User: How does this 64-residue minibinder sit on its target, a DUF3151 domain-containing protein from Corynebacterium sanguinis?

Target: MEINDMLAPPPVHLPEDPADNLDLLDRETALSHPESPAVWAARAADELTDGDVLIAYAYARTGYHRSLDRLRANGWKGWGPVPASHAPNRGVLRAIAMLALTSEAIGDTDEYDRCRQMLSDADPGSVDKLL

Starting design: SPFSPEDRAIIERIRELLMDPALTPEEAHEAIREAILRFEREGGDPALAEELLALLARPKRYLQ

The two are predicted to dock like this:
């Protein structure tokens, strides 16, 4: 039995993302719900695909810190499961993944490694799915 | 793997601190770090103490 398995905190089950059921790319959604990790992750993915990698990184950084706000408010101790099987967690997982991907895209390998490890600690299946 | 009674006690104490809903991440990390250092000072296995402290280093980086 691995020490990490013996010390796994309980899973985090976030409440619904504030922008749930809204158009995540709509400017008014971001203005109304700037606290939503899902909003900033979606904006980062859009910019990474069809836009400016530096803007993508800035959005991803925003989504990452909003994710920390939500995780801290909901029992997270700095690590532990944040399972994708609980759909409200997916915005946070996407935001962490977007900081990893945009960090890689701008050549910040240390930040990529940190975010990949965080995603792996949160939900290992998301590493394969989102990265 | 067979853990000594002291090993099992520190592991259980850490689990209690991780599961305490009243603690912020920062409060939990400080309490856990102090518990590990006390375990080592009181004759606990230094290799286990080092492994447990290394586990705390990753979460601190995520809080940045």
């Amino acid at each position: 039995m691995e020490i990490n398995d013996m010390l796994a905190p309980p899973p985090v089950h976030l409440p619904e993302d504030p922008a749930d059921n809204l158009d995540l790319l709509d400017r008014e959604t971001a203005l109304s719900h700037p606290e939503s990790p899902a909003v900033w992750a979606a904006r980062a993915a859009d910019e990474l695909t069809d836009g400016d990698v530096l803007i993508a990184y800035a959005y991803a950084r925003t989504g990452y810190h909003r994710s920390l706000d939500r995780l801290r408010a909901n029992g997270w101790k700095g690590w532990g499961p944040v399972p994708a099987s609980h759909a409200p967690n997916r915005g946070v997982l996407r935001a962490i993944a977007m900081l990893a991907l945009t960090s890689e895209a701008i050549g910040d390998t240390d930040e990529y490694d940190r975010c990949r490890q965080m995603l792996s600690d949160a939900d290992p299946g998301s590493v394969d799915k989102l990265l | 793997s067979p853990f000594s009674p002291e090993d099992r006690a520190i592991i259980e104490r850490i689990r209690e601190l991780l599961m305490d809903p009243a603690l912020t991440p920062e409060e939990a990390h400080e309490a856990i770090r102090e518990a590990i250092l006390r375990f080592e000072r009181e004759g606990g296995d230094p290799a286990l103490a080092e492994e447990l402290l290394a586990l705390l280093a990753r979460p601190k980086r995520y809080l940045q």

Advisor: The binder's first helix lies against the target's Met6 and Leu7, while its second meets the target's Arg72 and Lys77. Its third runs from the target's Ile3, past Trp79, to the helix carrying Arg114 and Asp121. All structures and binding outcomes here are computed estimates, and none has been measured.

User: Round one changes the binder's Arg15 to Glu and Leu48 to Gly. Arg15 hydrogen-bonds to the target's Met6 backbone and rests on its Leu7, while Leu48 touches its Ile3. What is the expected outcome?

Advisor: Probably diminished binding, with no reliable placement on the target. Glu cannot donate that hydrogen bond, and Gly removes a hydrophobic side chain and may loosen the helix. Either could be responsible.

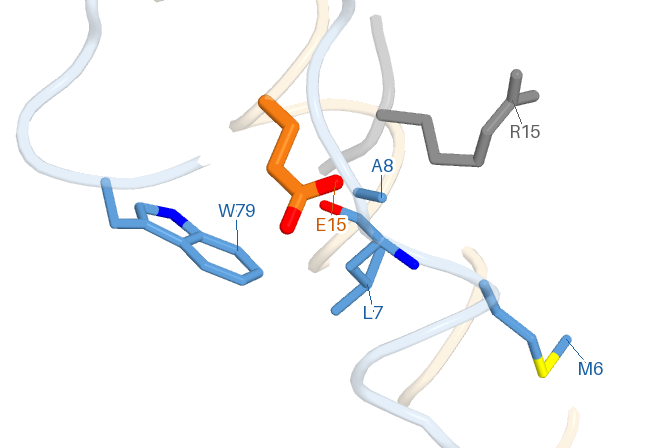
Arg15 to Glu, overlaid on the earlier pose near target Met6 and Leu7, with the old side chain gray, the new one orange and target residues blue. Only one of the repeated predictions is pictured each time, with dashes for its possible hydrogen bonds; the text counts only contacts that most of the models share.

User: The binder's Phe3 lies against the target's Ile3 and Met6. How does Phe3 to Tyr fare?

Advisor: About equally in the prediction, so the starting design remains the running best. Tyr touches the same residues, suggesting that the ring does the work and the hydroxyl adds little.

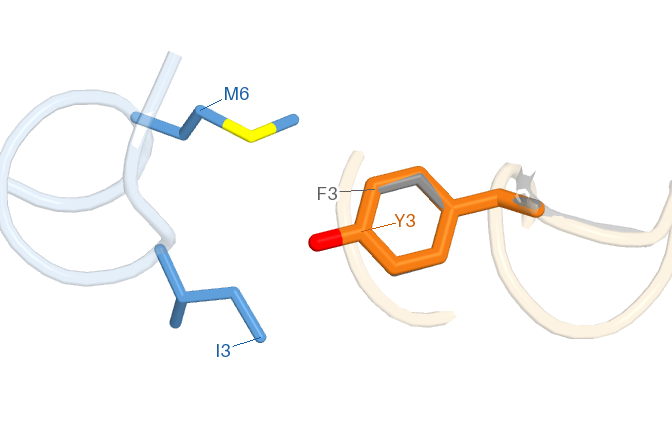
Phe3 to Tyr beside target Ile3 and Met6, with the old binder overlaid on the new pose.

User: Next are Leu18 to Gln and Arg61 to Gln. Leu18 nestles against the target's Leu7, Lys77 and Trp79, and the binder's Arg61 touches target Arg114, with a backbone hydrogen bond. Is this a stronger binder?

Advisor: No, it is predicted to be weaker, and its position is uncertain. Polar Gln may suit Leu18's greasy surroundings poorly, but the replacements cannot be judged separately.

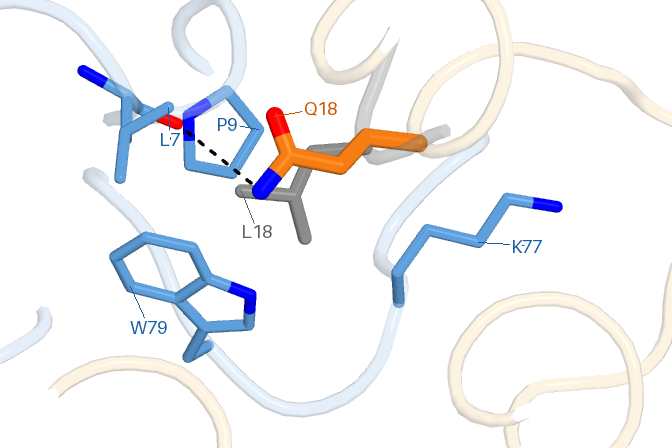
Leu18 to Gln among target Leu7, Pro9, Lys77 and Trp79.

User: Consider Phe3 to Asp with Tyr62 to Arg. Phe3 covers the target's Ile3 and Met6. Tyr62 fits against the target's Trp76, Gln117, Met118 and Asp121, hydrogen-bonding to the last three and, through its backbone, to target Tyr64. Is the change favourable?

Advisor: No, the prediction is unfavourable, with no dependable pose. Both sites trade an aromatic ring for a charge, which plausibly spoils their packing.

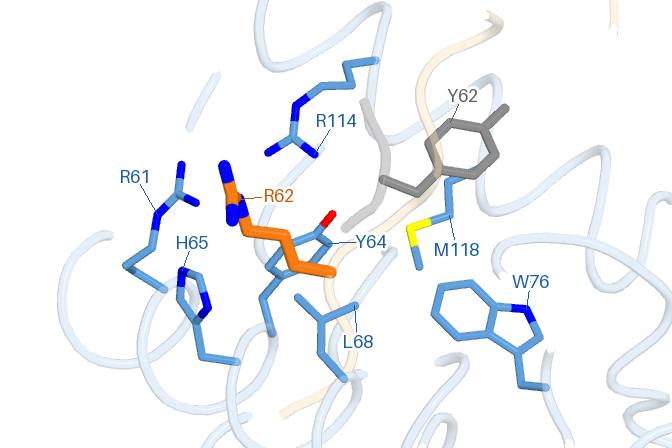
Tyr62 to Arg, overlaid on the earlier pose near target Tyr64, Trp76, Arg114 and Met118.

User: Lys60, in the binder's third helix, has no lasting contact with the target. Does Lys60 to Glu weaken the interaction?

Advisor: No, the modelled interaction is essentially unaffected. Glu makes no lasting contact either, which probably explains why reversing the charge matters so little. The replacement is not kept.

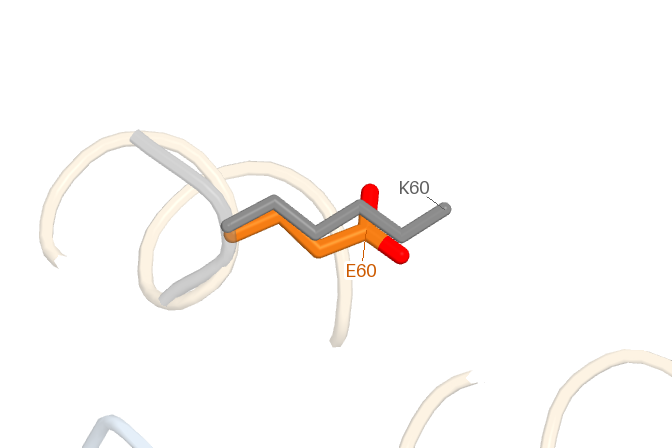
Lys60 to Glu, with no target residue close enough to draw.

User: How would Phe3 to Met with Tyr62 to Arg change things? Again, these rings cover the target's Ile3 and Met6, and its site around Trp76 and Asp121.

Advisor: They would weaken predicted binding, leaving no convincing pose. Keeping position 3 hydrophobic does not rescue the variant. That casts suspicion on Arg62, although it is never tried alone.

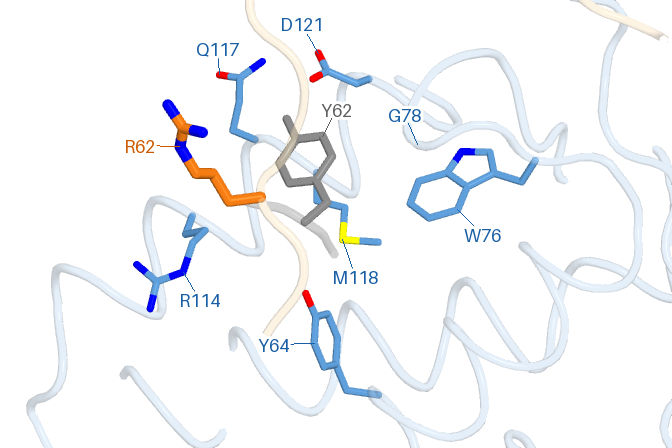
Tyr62 to Arg near target Trp76, Gln117, Met118 and Asp121.

User: The binder's Ile14 rests on the target's Leu7, and its Pro21 only grazes target Lys77. What is expected from Ile14 to Arg with Pro21 to Ala?

Advisor: Probably diminished binding, and the binder finds no clear placement. A charge beside the target's Leu7 may be costly, and losing Pro21 could also relax the binder's loop.

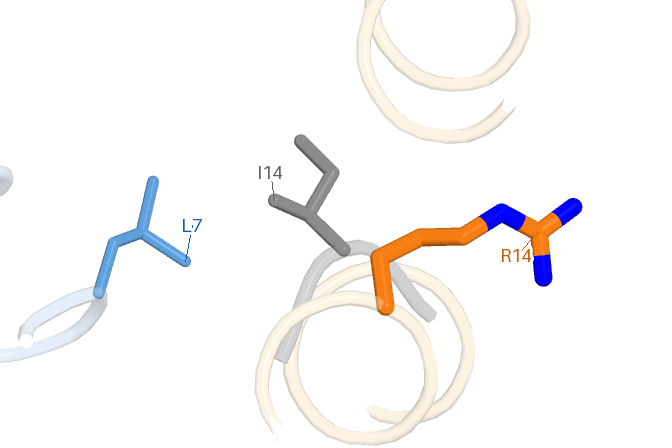
Ile14 to Arg, overlaid on the earlier pose beside target Leu7.

User: How does Tyr62 to Trp fare alone, given Tyr's packing on target Trp76 and Met118 and its hydrogen bond to target Asp121?

Advisor: It is predicted to fare worse, with no trustworthy pose. Aromatic character is apparently not enough. Trp is bulkier and, like Arg, lacks the hydroxyl, so the site probably favours Tyr's particular shape and hydrogen bonding.

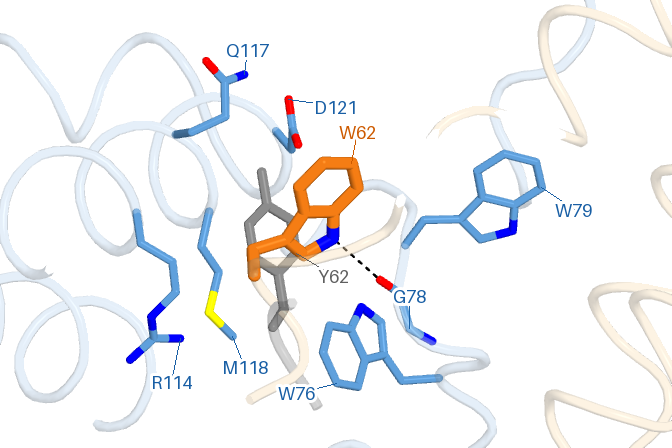
Tyr62 to Trp near target Trp76, Gln117, Met118 and Asp121.

User: Ile11, in the binder's first helix, touches the target's Met6. Is the Ile11 to Phe variant a stronger binder?

Advisor: No, it is expected to bind about as well, and is not kept. Phe also reaches target Leu7, and binder Leu56 meets target Trp79, but binder Leu18 loses target Leu7. Binder Arg15 shifts its hydrogen bond from the target's Met6 backbone to its Ala8 backbone. The gains and losses seem to cancel.

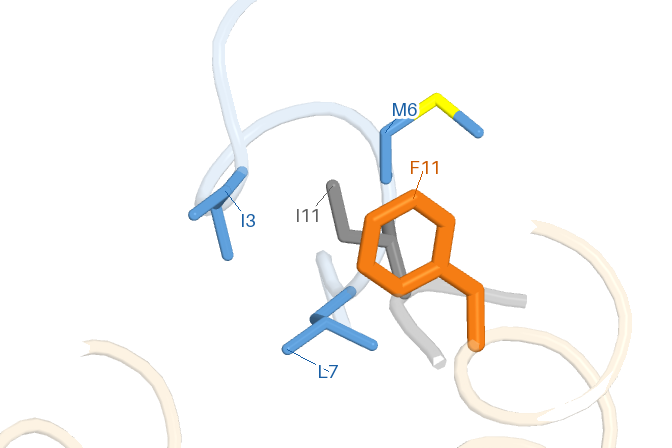
Ile11 to Phe beside target Ile3, Met6 and Leu7.

User: The backbone of binder Asp20 hydrogen-bonds to target Lys77, and binder Pro59 sits against target Gly78 and Trp79. Is Asp20 to Asn with Pro59 to Asp favourable?

Advisor: No, it is computed to be unfavourable, and the pose is unresolved. Asp59 might be repelled by the target's nearby Asp121, or Asn20 might unsettle the binder's loop.

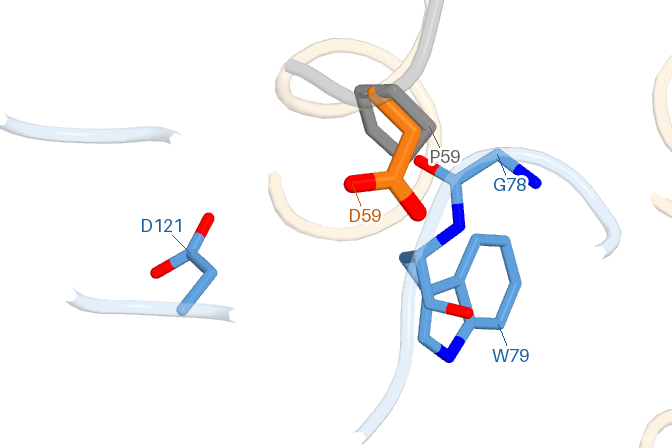
Pro59 to Asp near target Gly78, Trp79 and Asp121.

User: Binder Arg15 contacts the target's Met6 backbone and Leu7, while binder Leu55 brushes its Ile3, Asn4 and Leu7. Does Arg15 to Phe with Leu55 to Phe weaken the interaction?

Advisor: Yes, the predicted interaction weakens, with no reliable docking. Like Glu, Phe at position 15 cannot donate a side-chain hydrogen bond, but crowding from either new ring is also plausible.

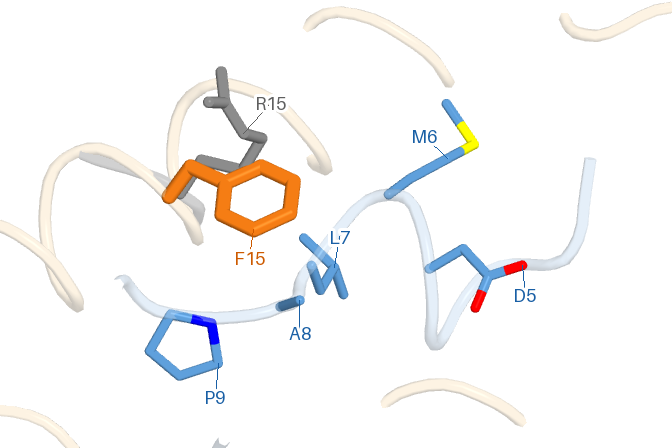
Arg15 to Phe, overlaid on the earlier pose near target Met6, Leu7 and Ala8.

User: How would Phe3 to Tyr with Arg61 to Glu change the interaction? The old residues touch the target's Ile3 and Met6, and its Arg114, respectively.

Advisor: They would strengthen it in the model, making this the running best. Tyr3 keeps the same partners, while Glu61 holds no steady contact. Binder Ile11 gains target Leu7, and binder Leu18 trades packing on target Leu7 and Lys77 for a backbone hydrogen bond to Lys77, as binder Leu23 loses one.

Tyr3 alone is neutral, which points to Glu61 or the combination. No salt bridge to target Arg114 appears, however, and the contacts do not explain the gain.

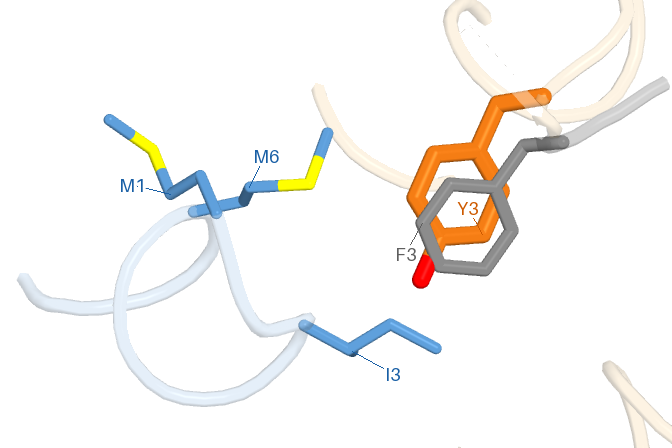
Phe3 to Tyr beside target Met1, Ile3 and Met6.

User: What is expected from Pro59 to Asn, where the binder's third helix meets target Gly78 and Trp79?

Advisor: Probably greatly improved binding, and this becomes the running best. Asn keeps both contacts. Elsewhere, binder His29 gains a hydrogen bond to target Trp79, binder Ile11 reaches target Ile3, and binder Leu18 reaches target Pro9. A compact, neutral, polar residue without proline's rigid ring may let the whole binder settle more closely.

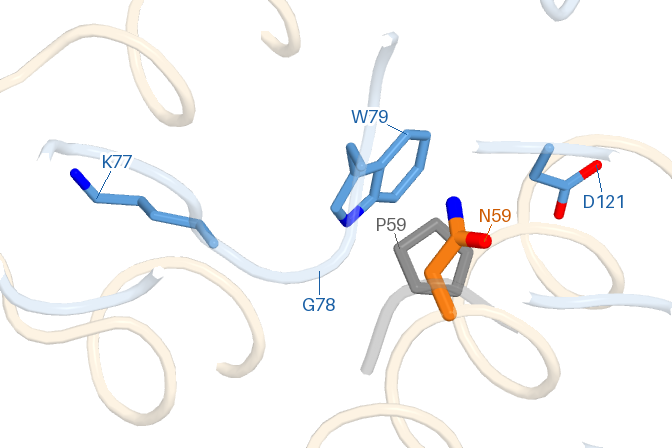
Pro59 to Asn near target Lys77, Gly78, Trp79 and Asp121.

User: In the running best, Pro25 touches target Arg72 and Lys77, and Leu56 touches target Trp79. How does Pro25 to Val with Leu56 to Met fare?

Advisor: It fares worse in the prediction. Both new residues keep those partners, and binder Gln64 gains a backbone hydrogen bond to the target's Arg61. However, target Arg72 loses its salt bridge with binder Glu26 and its hydrogen bond with the backbone of binder Leu63, while binder His29 stops packing on target Trp79. The cost seems to fall on neighbouring contacts, and either replacement could cause it.

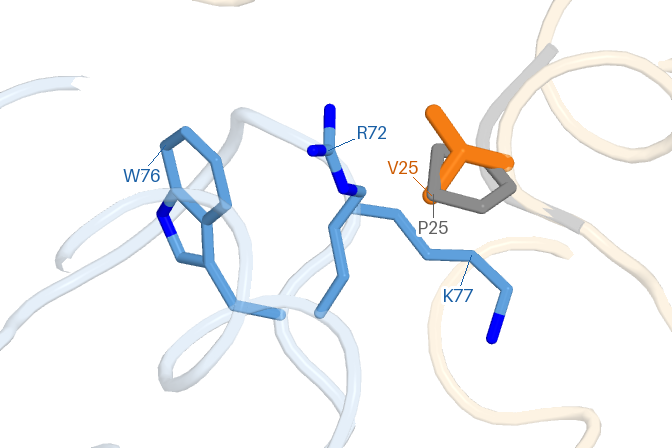
Pro25 to Val near target Arg72, Trp76 and Lys77.

User: In the running best, Leu23 only skims target Lys77, while Glu61 now rests on target Arg114 and hydrogen-bonds to it through the backbone. Does Leu23 to Tyr with Glu61 to Arg give a stronger binder?

Advisor: Yes, it is predicted to be stronger, and becomes the running best. Tyr23 still only skims target Lys77. Binder Arg61 keeps both contacts with target Arg114, despite bringing like charges together. The contacts do not account for the gain, and since both swaps between Arg and Glu accompany improvements, no simple charge rule fits this position.

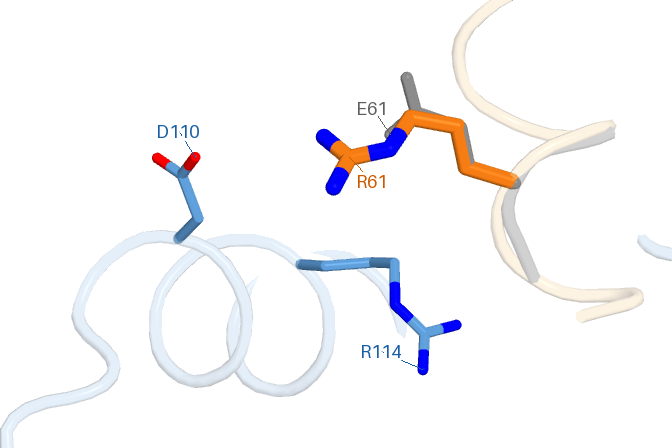
Glu61 to Arg near target Asp110 and Arg114.

User: The binder's Asn59 lies against target Gly78 and Trp79. Is Asn59 to Leu favourable?

Advisor: No, it is predicted to be highly unfavourable, so Asn stays. Leu touches the same residues, but binder Tyr3 loses the distant target Ile3. Merely removing proline therefore seems insufficient. A bulkier, nonpolar side chain may fit poorly against this target loop and shift the binder.

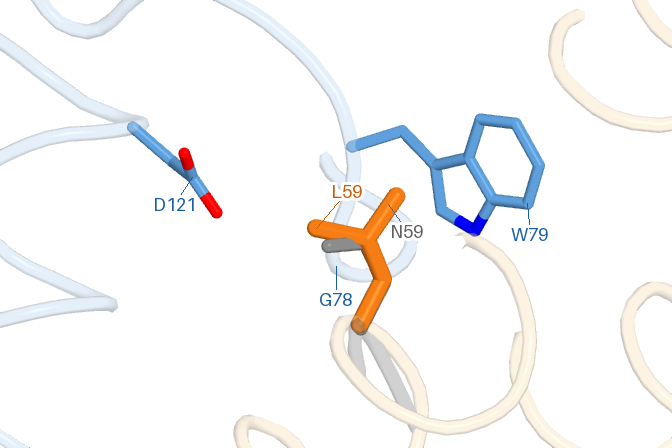
Asn59 to Leu near target Gly78, Trp79 and Asp121.

User: Which design is best overall?

Advisor: The design from round fifteen: SPYSPEDRAIIERIRELLMDPAYTPEEAHEAIREAILRFEREGGDPALAEELLALLARNKRYLQ

It carries Phe3 to Tyr, Leu23 to Tyr and Pro59 to Asn, with Arg61 restored. Its modelled interface is confident, and its predicted binding is far better than the starting design's.

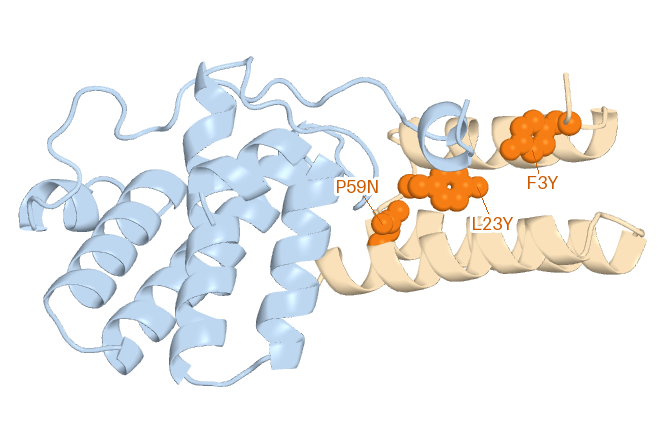
The final complex, with the target pale blue, the binder pale orange and side chains that differ from the start as orange spheres.

User: What does this target want from a binder?

Advisor: The predictions most clearly favour two binder residues: Asn59 against the target's Gly78 and Trp79, and Tyr62 among its Trp76, Met118 and Asp121. They disfavour Leu or Pro at 59, and Trp and probably Arg at 62.

The target's Ile3, Met6, Leu7 and Trp79 take hydrophobic cover from the binder: Phe or Tyr at 3, Ile or Phe at 11, Ile14, and leucines at 18, 48, 52, 55 and 56. The favoured design also keeps Arg15, pairs Glu26 with target Arg72 and Arg58 with target Asp121, and hydrogen-bonds His29 to target Trp79.

Charged or polar residues at binder positions 3, 14 and 18, and replacements of Arg15, look best avoided, though that evidence comes only from paired changes. Binder positions 60 and 61 appear to accept either charge.